# Shaping a minibinder to a PTS EIIB type-3 domain

A glycine, the one amino acid without a side chain, sits between a phenylalanine and a leucine in a helix of this target, beside a stretch of hydrophobic and charged loops. The target is a PTS EIIB type-3 domain-containing protein from Eubacteriales, and the sequence used may be just one domain of it. Every structure and binding outcome described here was computed, and none was measured.

Target: MKKFLVICKNTGQATAFKRVVLEHSEDNNLPIKWFFADDKNYLNTISEEGVDLVLISPEVILIEKQIKEALDKKGIEYFSMKPIDFGLRRMEKLMPMLEPYINKQD

Starting minibinder: SEKELVKKLKKKIKEYIKEFEEEIKKLDKEKRETIERPIRKAEEAKELDEALEAALAVDFALAEALEKNGGSKKETEKVDKSFDELFELVKKEQ

Folding the sequences together gives this model.
């Protein structure tokens, strides 16, 4: 079971993204436990849960550099989602980015 | 400065609305209203976080409305480009 964290805000777009991601993960029996945290709480979530991959939403662009630096120091892998893929909840574009991490044995 | 970036974000939103004017005219009233709400928020914004949130909301609303209205690949690429321009503006001013 992998633990993936999405760093996002509490916008309507983020709420829709959360719903689609969880539904897709359940429908496809993906071995992923999903976490969602904002730019103020993501470090606490990482400390508490032990996250394997971080997806950075476009909503946190103002502090994205700081987020990447913090994740680099912790040795946690991440990628920034393309804004249109996040906004339109394009799971078919997201899944190829996730697949390498789903089966990773670290 | 943050005040200058807020002004640039507001200008960028106005440019987006003008650039997408014909596409927006094709939308029904309900879809146009989803775009107009974040535009009003951007006009009222005084702080960077507020202005950026509103600018992103306009771009997200445009993307969603155009897709639901049968948006073409060309329209999708145009929205993707507007996101890129917004992010380059933010990165340049940081």
């Amino acid at each position: 079971m992998k633990k993936f964290l999405v760093i996002c805000k509490n916008t309507g777009q983020a709420t829709a993204f959360k719903r689609v991601v969880l539904e897709h993960s359940e429908d496809n029996n993906l071995p992923i436990k999903w976490f969602f945290a904002d730019d103020k709480n993501y470090l606490n979530t990482i400390s508490e849960e032990g996250v394997d991959l971080v997806l950075i939403s476009p909503e946190v662009i103002l502090i994205e550099k700081q987020i990447k630096e913090a994740l680099d120091k912790k040795g946690i892998e991440y990628f920034s989602m393309k804004p249109i893929d996040f906004g339109l909840r394009r799971m078919e574009k997201l899944m190829p980015m996730l697949e390498p991490y789903i089966n990773k044995q670290d | 400065s943050e005040k200058e970036l807020v002004k640039k974000l507001k200008k960028k939103i106005k440019e987006y609305i003008k650039e997408f004017e014909e596409e927006i005219k094709k939308l029904d009233k309900e879809k146009r209203e989803t775009i107009e709400r974040p535009i009003r928020k951007a006009e009222e914004a005084k702080e960077l976080d507020e202005a950026l949130e509103a600018a992103l909301a306009v771009d997200f609303a445009l993307a969603e409305a155009l897709e639901k209205n049968g948006g073409s690949k060309k329209e999708t690429e145009k929205v993707d480009k507007s996101f890129d321009e917004l992010f380059e503006l933010v990165k340049k001013e940081q």

The 94-residue binder began by presenting helices 3 and 4 to the site. Each trial mutated the incumbent, meaning the best design up to that point. All mutations were in the binder.

## Trial 1: L48N/F60V/D80P

In the starting binder, Leu48 lay against target Leu62, and Phe60 against target Gln13, Phe86 and Gly87. Binder Asp80 paired with target Lys82 and touched Ile84. With L48N/F60V/D80P, the incumbent was predicted to remain the better binder by far.

No reliable complex emerged. The mutations removed hydrophobic surface and put a proline in helix 4, and any of them could have been responsible.

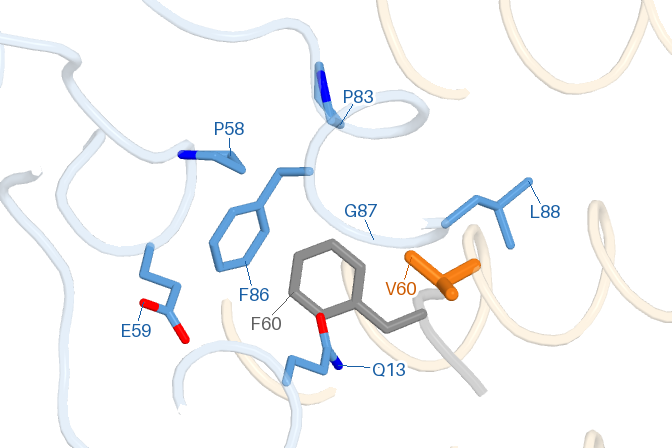
F60V near target Gln13, Phe86 and Gly87, with the old side chain gray, the new one orange and target residues blue. Throughout, dashed lines are the polar contacts of just the one model drawn; the description keeps to bonds found in a majority of the models.

## Trial 2: L52I/F60H

L52I branched a side chain that rested on target Leu62, while F60H put a smaller, more polar ring in place of the one beside target Gly87. Predicted binding suffered badly.

The binder could not be placed with confidence. Histidine may have covered the patch poorly, though isoleucine, a weaker helix former than leucine, could have contributed.

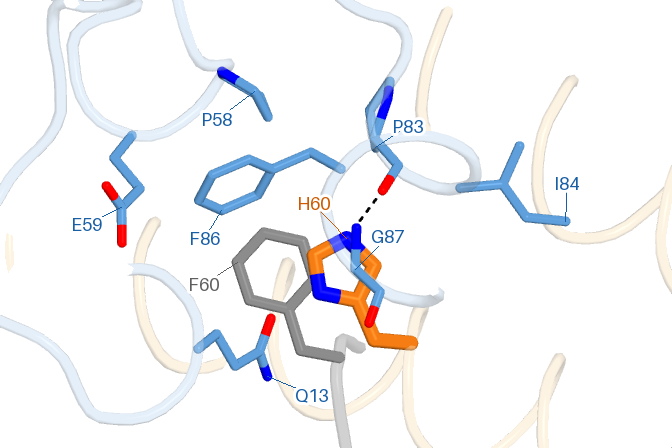
F60H with target Gln13, Pro83, Phe86 and Gly87.

## Trial 3: A61L/A63L/E67R

All three positions lay in binder helix 3. Ala61 had no steady partner, Ala63 sat against target Leu88, and Glu67 only grazed that leucine. Introducing A61L/A63L/E67R greatly weakened the predicted binding.

There was again no trustworthy arrangement to inspect. Crowding was one possibility, and an arginine near the target's basic loop was another.

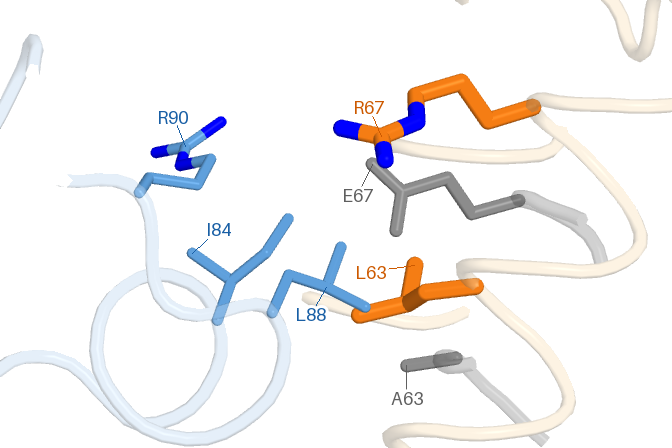
A63L and E67R near target Ile84, Leu88 and Arg90.

## Trial 4: D49V/F83S

Binder Asp49 brushed target Leu62, and binder Phe83 covered target Pro83 and Ile84. The sequence containing D49V/F83S was predicted to bind about as tightly as the incumbent, and was not kept.

Val49 remained marginal, and Ser83 touched only target Ile84. Binder Phe60 traded target Phe86 for Pro83, binder Asp84 paired with target Lys82, and binder Lys91 reached target Ile61. Meanwhile, binder Ala63 left target Leu88 and binder Glu64 lost its salt bridge to target Arg89. Gains and losses apparently balanced.

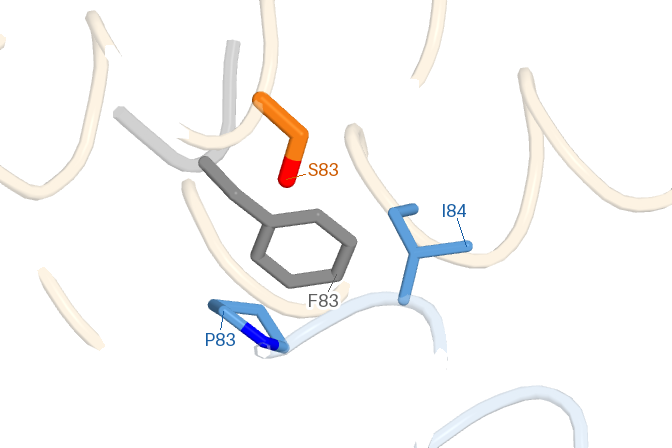
F83S beside target Pro83 and Ile84.

## Trial 5: D80E

D80E added one methylene to the helix 4 acid that bridged to target Lys82 and leaned on Ile84. The mutant was predicted to outperform the incumbent, and replaced it.

Glu80 kept the Ile84 contact but lost the salt bridge, so the contacts did not explain the gain. Glutamate generally suits a helix better than aspartate, which may have helped.

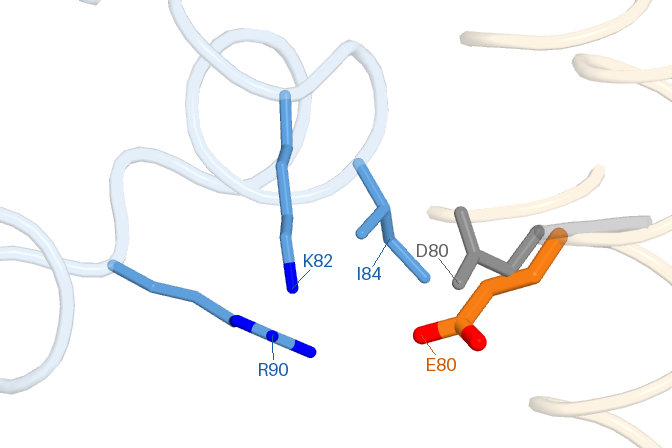
D80E with target Lys82, Ile84 and Arg90.

## Trial 6: L52Y/F87L

Binder Leu52 touched only target Leu62, whereas Phe87, on helix 4, spanned target Pro58, Ile61 and Pro83. With L52Y/F87L, predicted binding improved, and both mutations were carried forward.

Tyr52 lay against target Ile61 and Leu62 and hydrogen-bonded to the backbone of Pro58. Leu87 retained target Ile61 and Pro83. Elsewhere, binder Leu56 settled on target Pro58 and Glu59, and binder Glu80 paired with target Arg90. Tyrosine plausibly suited a loop offering both hydrocarbon and backbone partners, and the smaller leucine may have made room for it. Neither was tested alone.

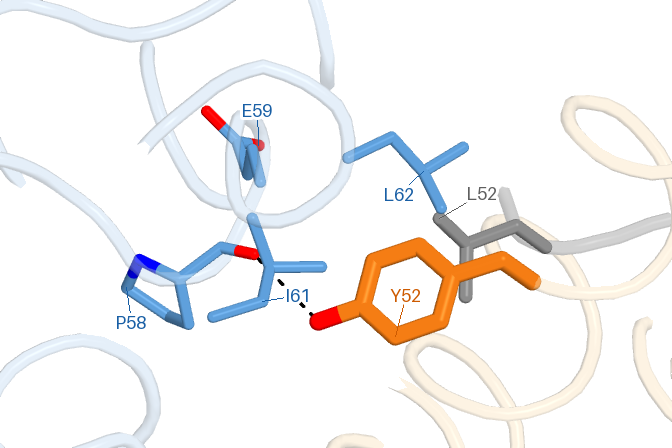
L52Y against target Pro58, Glu59, Ile61 and Leu62.

## Trial 7: L56W/F60L

L56W enlarged the binder residue lying on target Pro58 and Glu59, and F60L removed the ring that met target Gln13, Phe86 and Gly87. The pair was expected to weaken binding severely.

The prediction gave no dependable binding mode. Tryptophan may have been too bulky, or leucine a poor substitute for a flat ring over glycine.

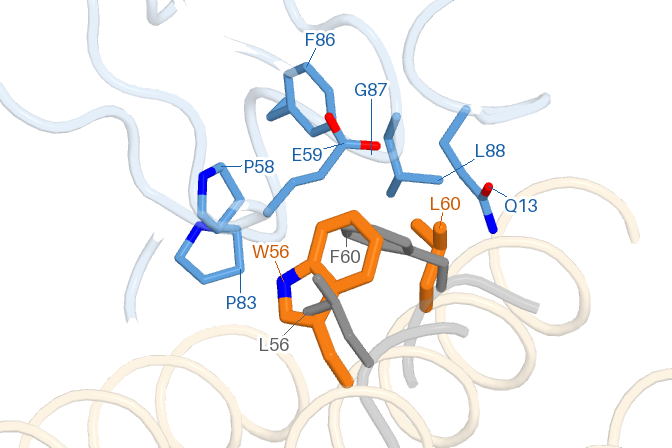
F60L and L56W near target Pro58, Glu59, Phe86 and Gly87.

## Trial 8: K91R

Lys91, late in binder helix 4, rested on target Ile61. The sequence containing K91R bound with essentially unchanged tightness in the prediction, so the incumbent stayed.

Arg91 preserved that contact and formed a salt bridge with target Glu64, but also approached target Lys68. Attraction and repulsion may have cancelled.

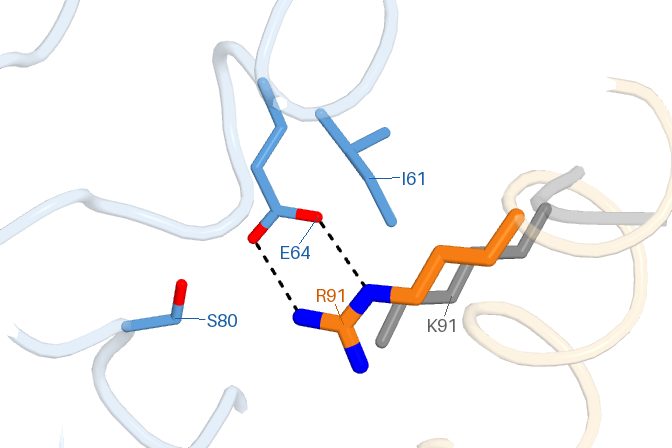
K91R with target Ile61, Glu64 and Ser80.

## Trial 9: E53Y/F60Y/E64Y

Three tyrosines went into helix 3. Binder Glu53 and Glu64 had formed salt bridges with target Lys9 and Arg89, respectively, and Phe60 had occupied the patch at target Gly87. Against E53Y/F60Y/E64Y, the incumbent was predicted to be much the better binder.

Tyr53 hydrogen-bonded to target Lys9 and the Glu59 backbone, and Tyr64 lay on target Leu88. Tyr60 kept target Gln13 and Gly87 but exchanged Phe86 for Pro83, hydrogen-bonding to its backbone. Binder Leu56 lost both its partners, and binder Lys91 came close to target Lys68. The new hydrogen bonds probably could not repay the lost salt bridges and disturbed packing.

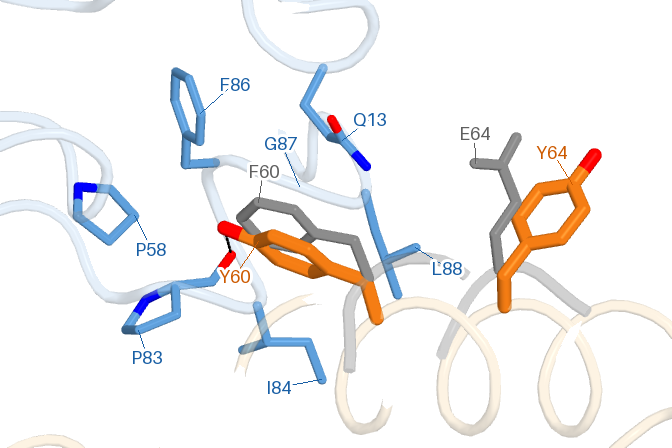
F60Y and E64Y with target Gln13, Pro83, Gly87 and Leu88.

## Trial 10: A63L

A63L, by itself, enlarged the binder methyl group that sat against target Leu88. Predicted binding suffered heavily.

Leu63 reached both target Ile84 and Leu88. However, binder Leu56 lost target Pro58, binder Phe83 lost target Ile84, and the bridge from binder Glu80 to target Arg90 broke. The leucine seemed to act as a wedge, making a local contact at the expense of the wider fit.

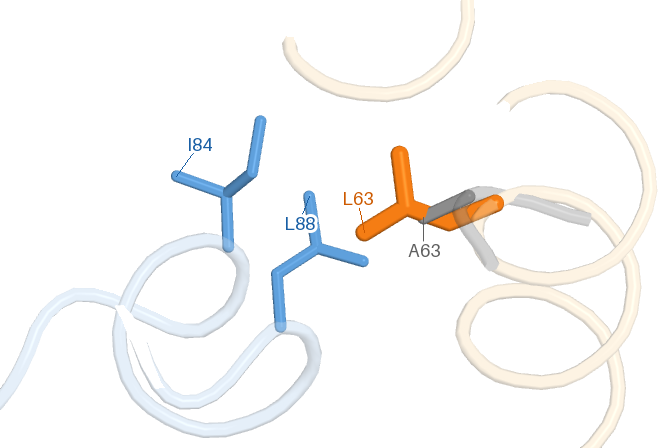
A63L beside target Ile84 and Leu88.

## Trial 11: A57N/K91R

Ala57, in binder helix 3, had no steady target contact, while Lys91 touched target Ile61. Introducing A57N/K91R improved the predicted binding, and this design became the incumbent.

Arg91 again touched target Ile61, paired with Glu64 and lay near Lys68. Asn57 found no regular partner. Because K91R alone had been neutral on the same background, the gain pointed to Asn57, by itself or together with the arginine, although the contacts did not show why.

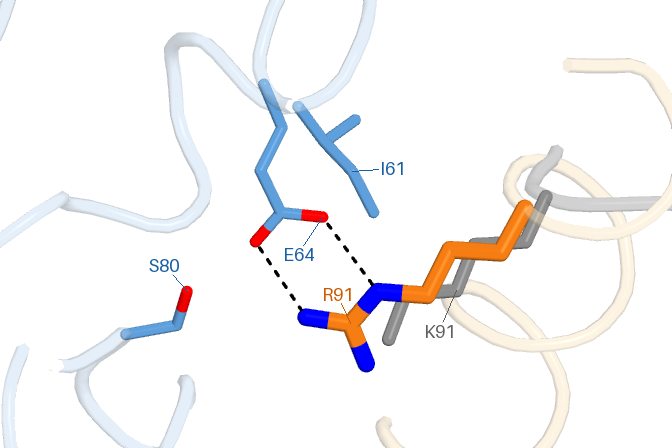
K91R near target Ile61, Glu64 and Ser80.

## Trial 12: A63L/K73E

A63L replaced the alanine against target Leu88, and K73E reversed a helix 4 charge that had no steady partner on the target. The sequence containing both was predicted to bind more loosely.

Leu63 touched target Ile84, Gly87 and Leu88, while Glu73 stayed unengaged. The salt bridge from binder Glu64 to target Arg89 disappeared. That fitted crowding by the leucine, though a contribution from K73E could not be excluded.

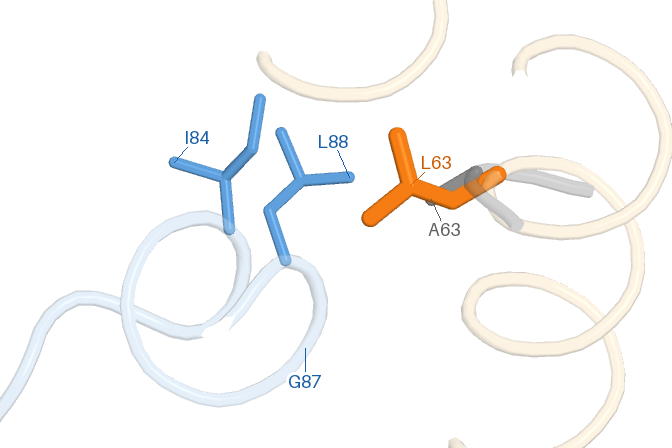
A63L with target Ile84, Gly87 and Leu88.

## Trial 13: E47T/E67K/D84E

Binder Glu47, in a loop, and Asp84, in helix 4, made no lasting target contacts, whereas Glu67 now rested on target Leu88. The E47T/E67K/D84E design was predicted to roughly match the incumbent, and was set aside.

Lys67 kept the Leu88 contact, and the other two remained unengaged. Position 67 probably contributed through the aliphatic part of its side chain, which either charge could supply.

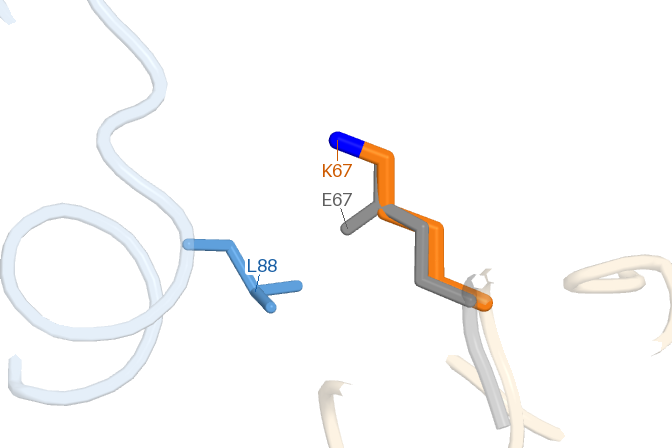
E67K beside target Leu88.

## Trial 14: K26A

K26A trimmed a lysine in binder helix 1 that had no steady contact with the target. Predicted binding was largely unaffected, and the incumbent stood.

Ala26 was equally uninvolved, as expected so far from the interface. Binder Val79 picked up target Ile84, without evident benefit.

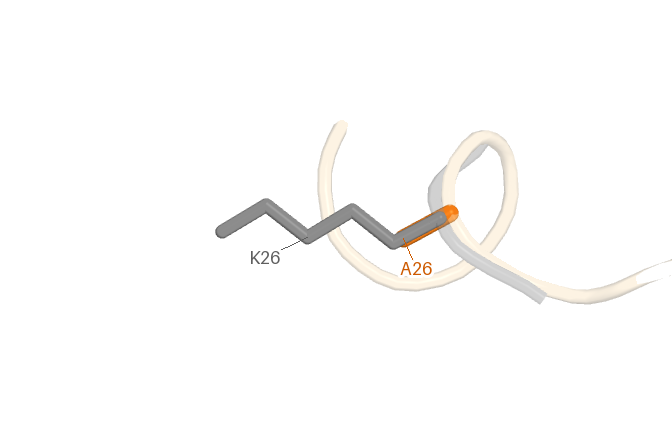
K26A, with no target residue close enough to be drawn.

## Trial 15: T34A/A51V/E53D

Binder Thr34, in helix 2, and Ala51, in helix 3, had no consistent target partners. Glu53, in this incumbent, merely skimmed target Thr11. Introducing T34A/A51V/E53D strengthened the predicted binding, and all three mutations were kept.

Asp53 formed a salt bridge with target Lys9, while Ala34 and Val51 stayed out of contact. Binder Val90 gained target Leu62, and binder Gln94 gained target Lys65. The shorter acid may have held the lysine more steadily, but the other two mutations could have adjusted the helix bundle, so the credit could not be assigned.

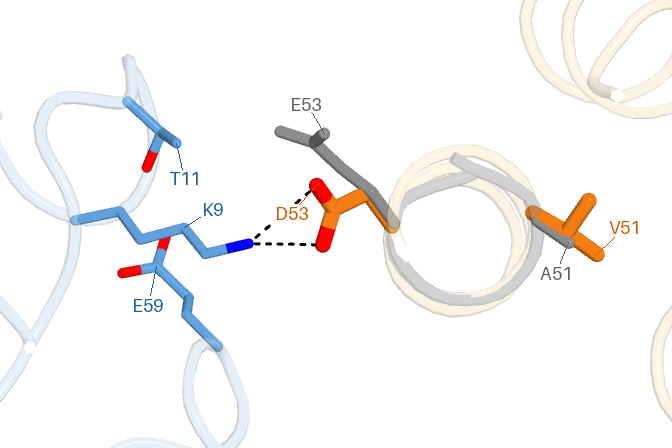
E53D and A51V near target Lys9, Thr11 and Glu59.

## Trial 16: A63L

A63L was applied alone to the new incumbent, again replacing the alanine that faced target Leu88. The mutant was predicted to bind more loosely and was not retained.

Leu63 touched target Ile84 and Leu88, but binder Glu64 lost target Arg89 and binder Glu80 lost target Arg90. Extra bulk here apparently pushed the neighboring charge pairs apart.

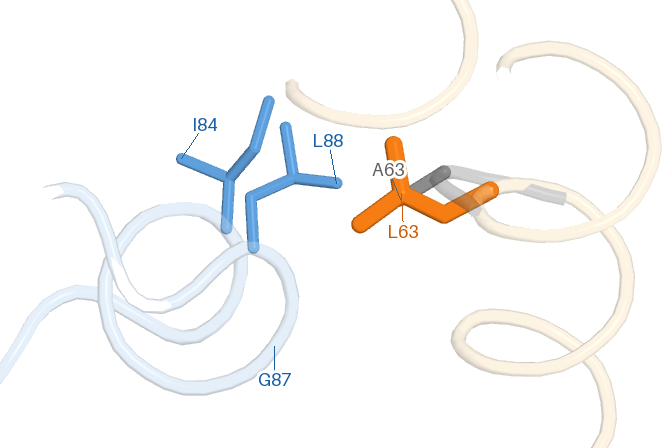
A63L near target Ile84, Gly87 and Leu88.

## The final design

The best design came from trial 15 and carried T34A/A51V/L52Y/E53D/A57N/D80E/F87L/K91R. It was predicted to bind far better than the starting sequence, with a confidently modelled interface.

Final minibinder: SEKELVKKLKKKIKEYIKEFEEEIKKLDKEKREAIERPIRKAEEAKELDEVYDAALNVDFALAEALEKNGGSKKETEKVEKSFDELLELVRKEQ

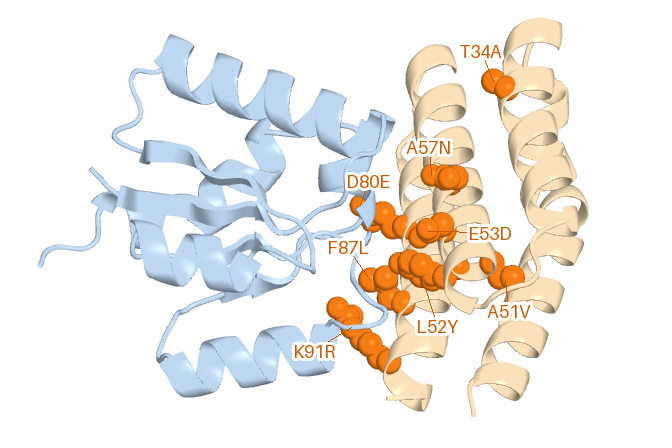
The final complex, with the target pale blue, the binder pale orange and side chains that differ from the start as orange spheres.

## What this target wants from a binder

The predictions favored hydrophobic cover for the target loop from Pro58 to Leu62, supplied by binder Leu48, Tyr52, Leu56, Leu87 and Val90. Binder Tyr52 and Gln94 added hydrogen bonds to that loop's backbone.

Over target Gln13, Phe86 and Gly87, they favored phenylalanine at binder position 60. Every design that replaced it fared far worse, although each carried other mutations too. Against target Leu88, position 63 did best with a small side chain. Binder Phe83 covered target Pro83 and Ile84, but serine was tolerated there alongside D49V.

Around this core, the favored designs offered acids to the target's basic residues: Asp53 to Lys9, Glu64 to Arg89, and Glu80 to Lys82 and Arg90. Binder Arg91 paired with target Glu64 but brought no predicted gain alone, and position 67 accepted either charge in the combination tested.

The predictions argued most clearly against leucine at position 63, and more tentatively against replacing Phe60 or exchanging the helix 3 acids at 53 and 64 for aromatics. Added bulk did not pay when its new contacts came at the cost of the surrounding packing and salt bridges.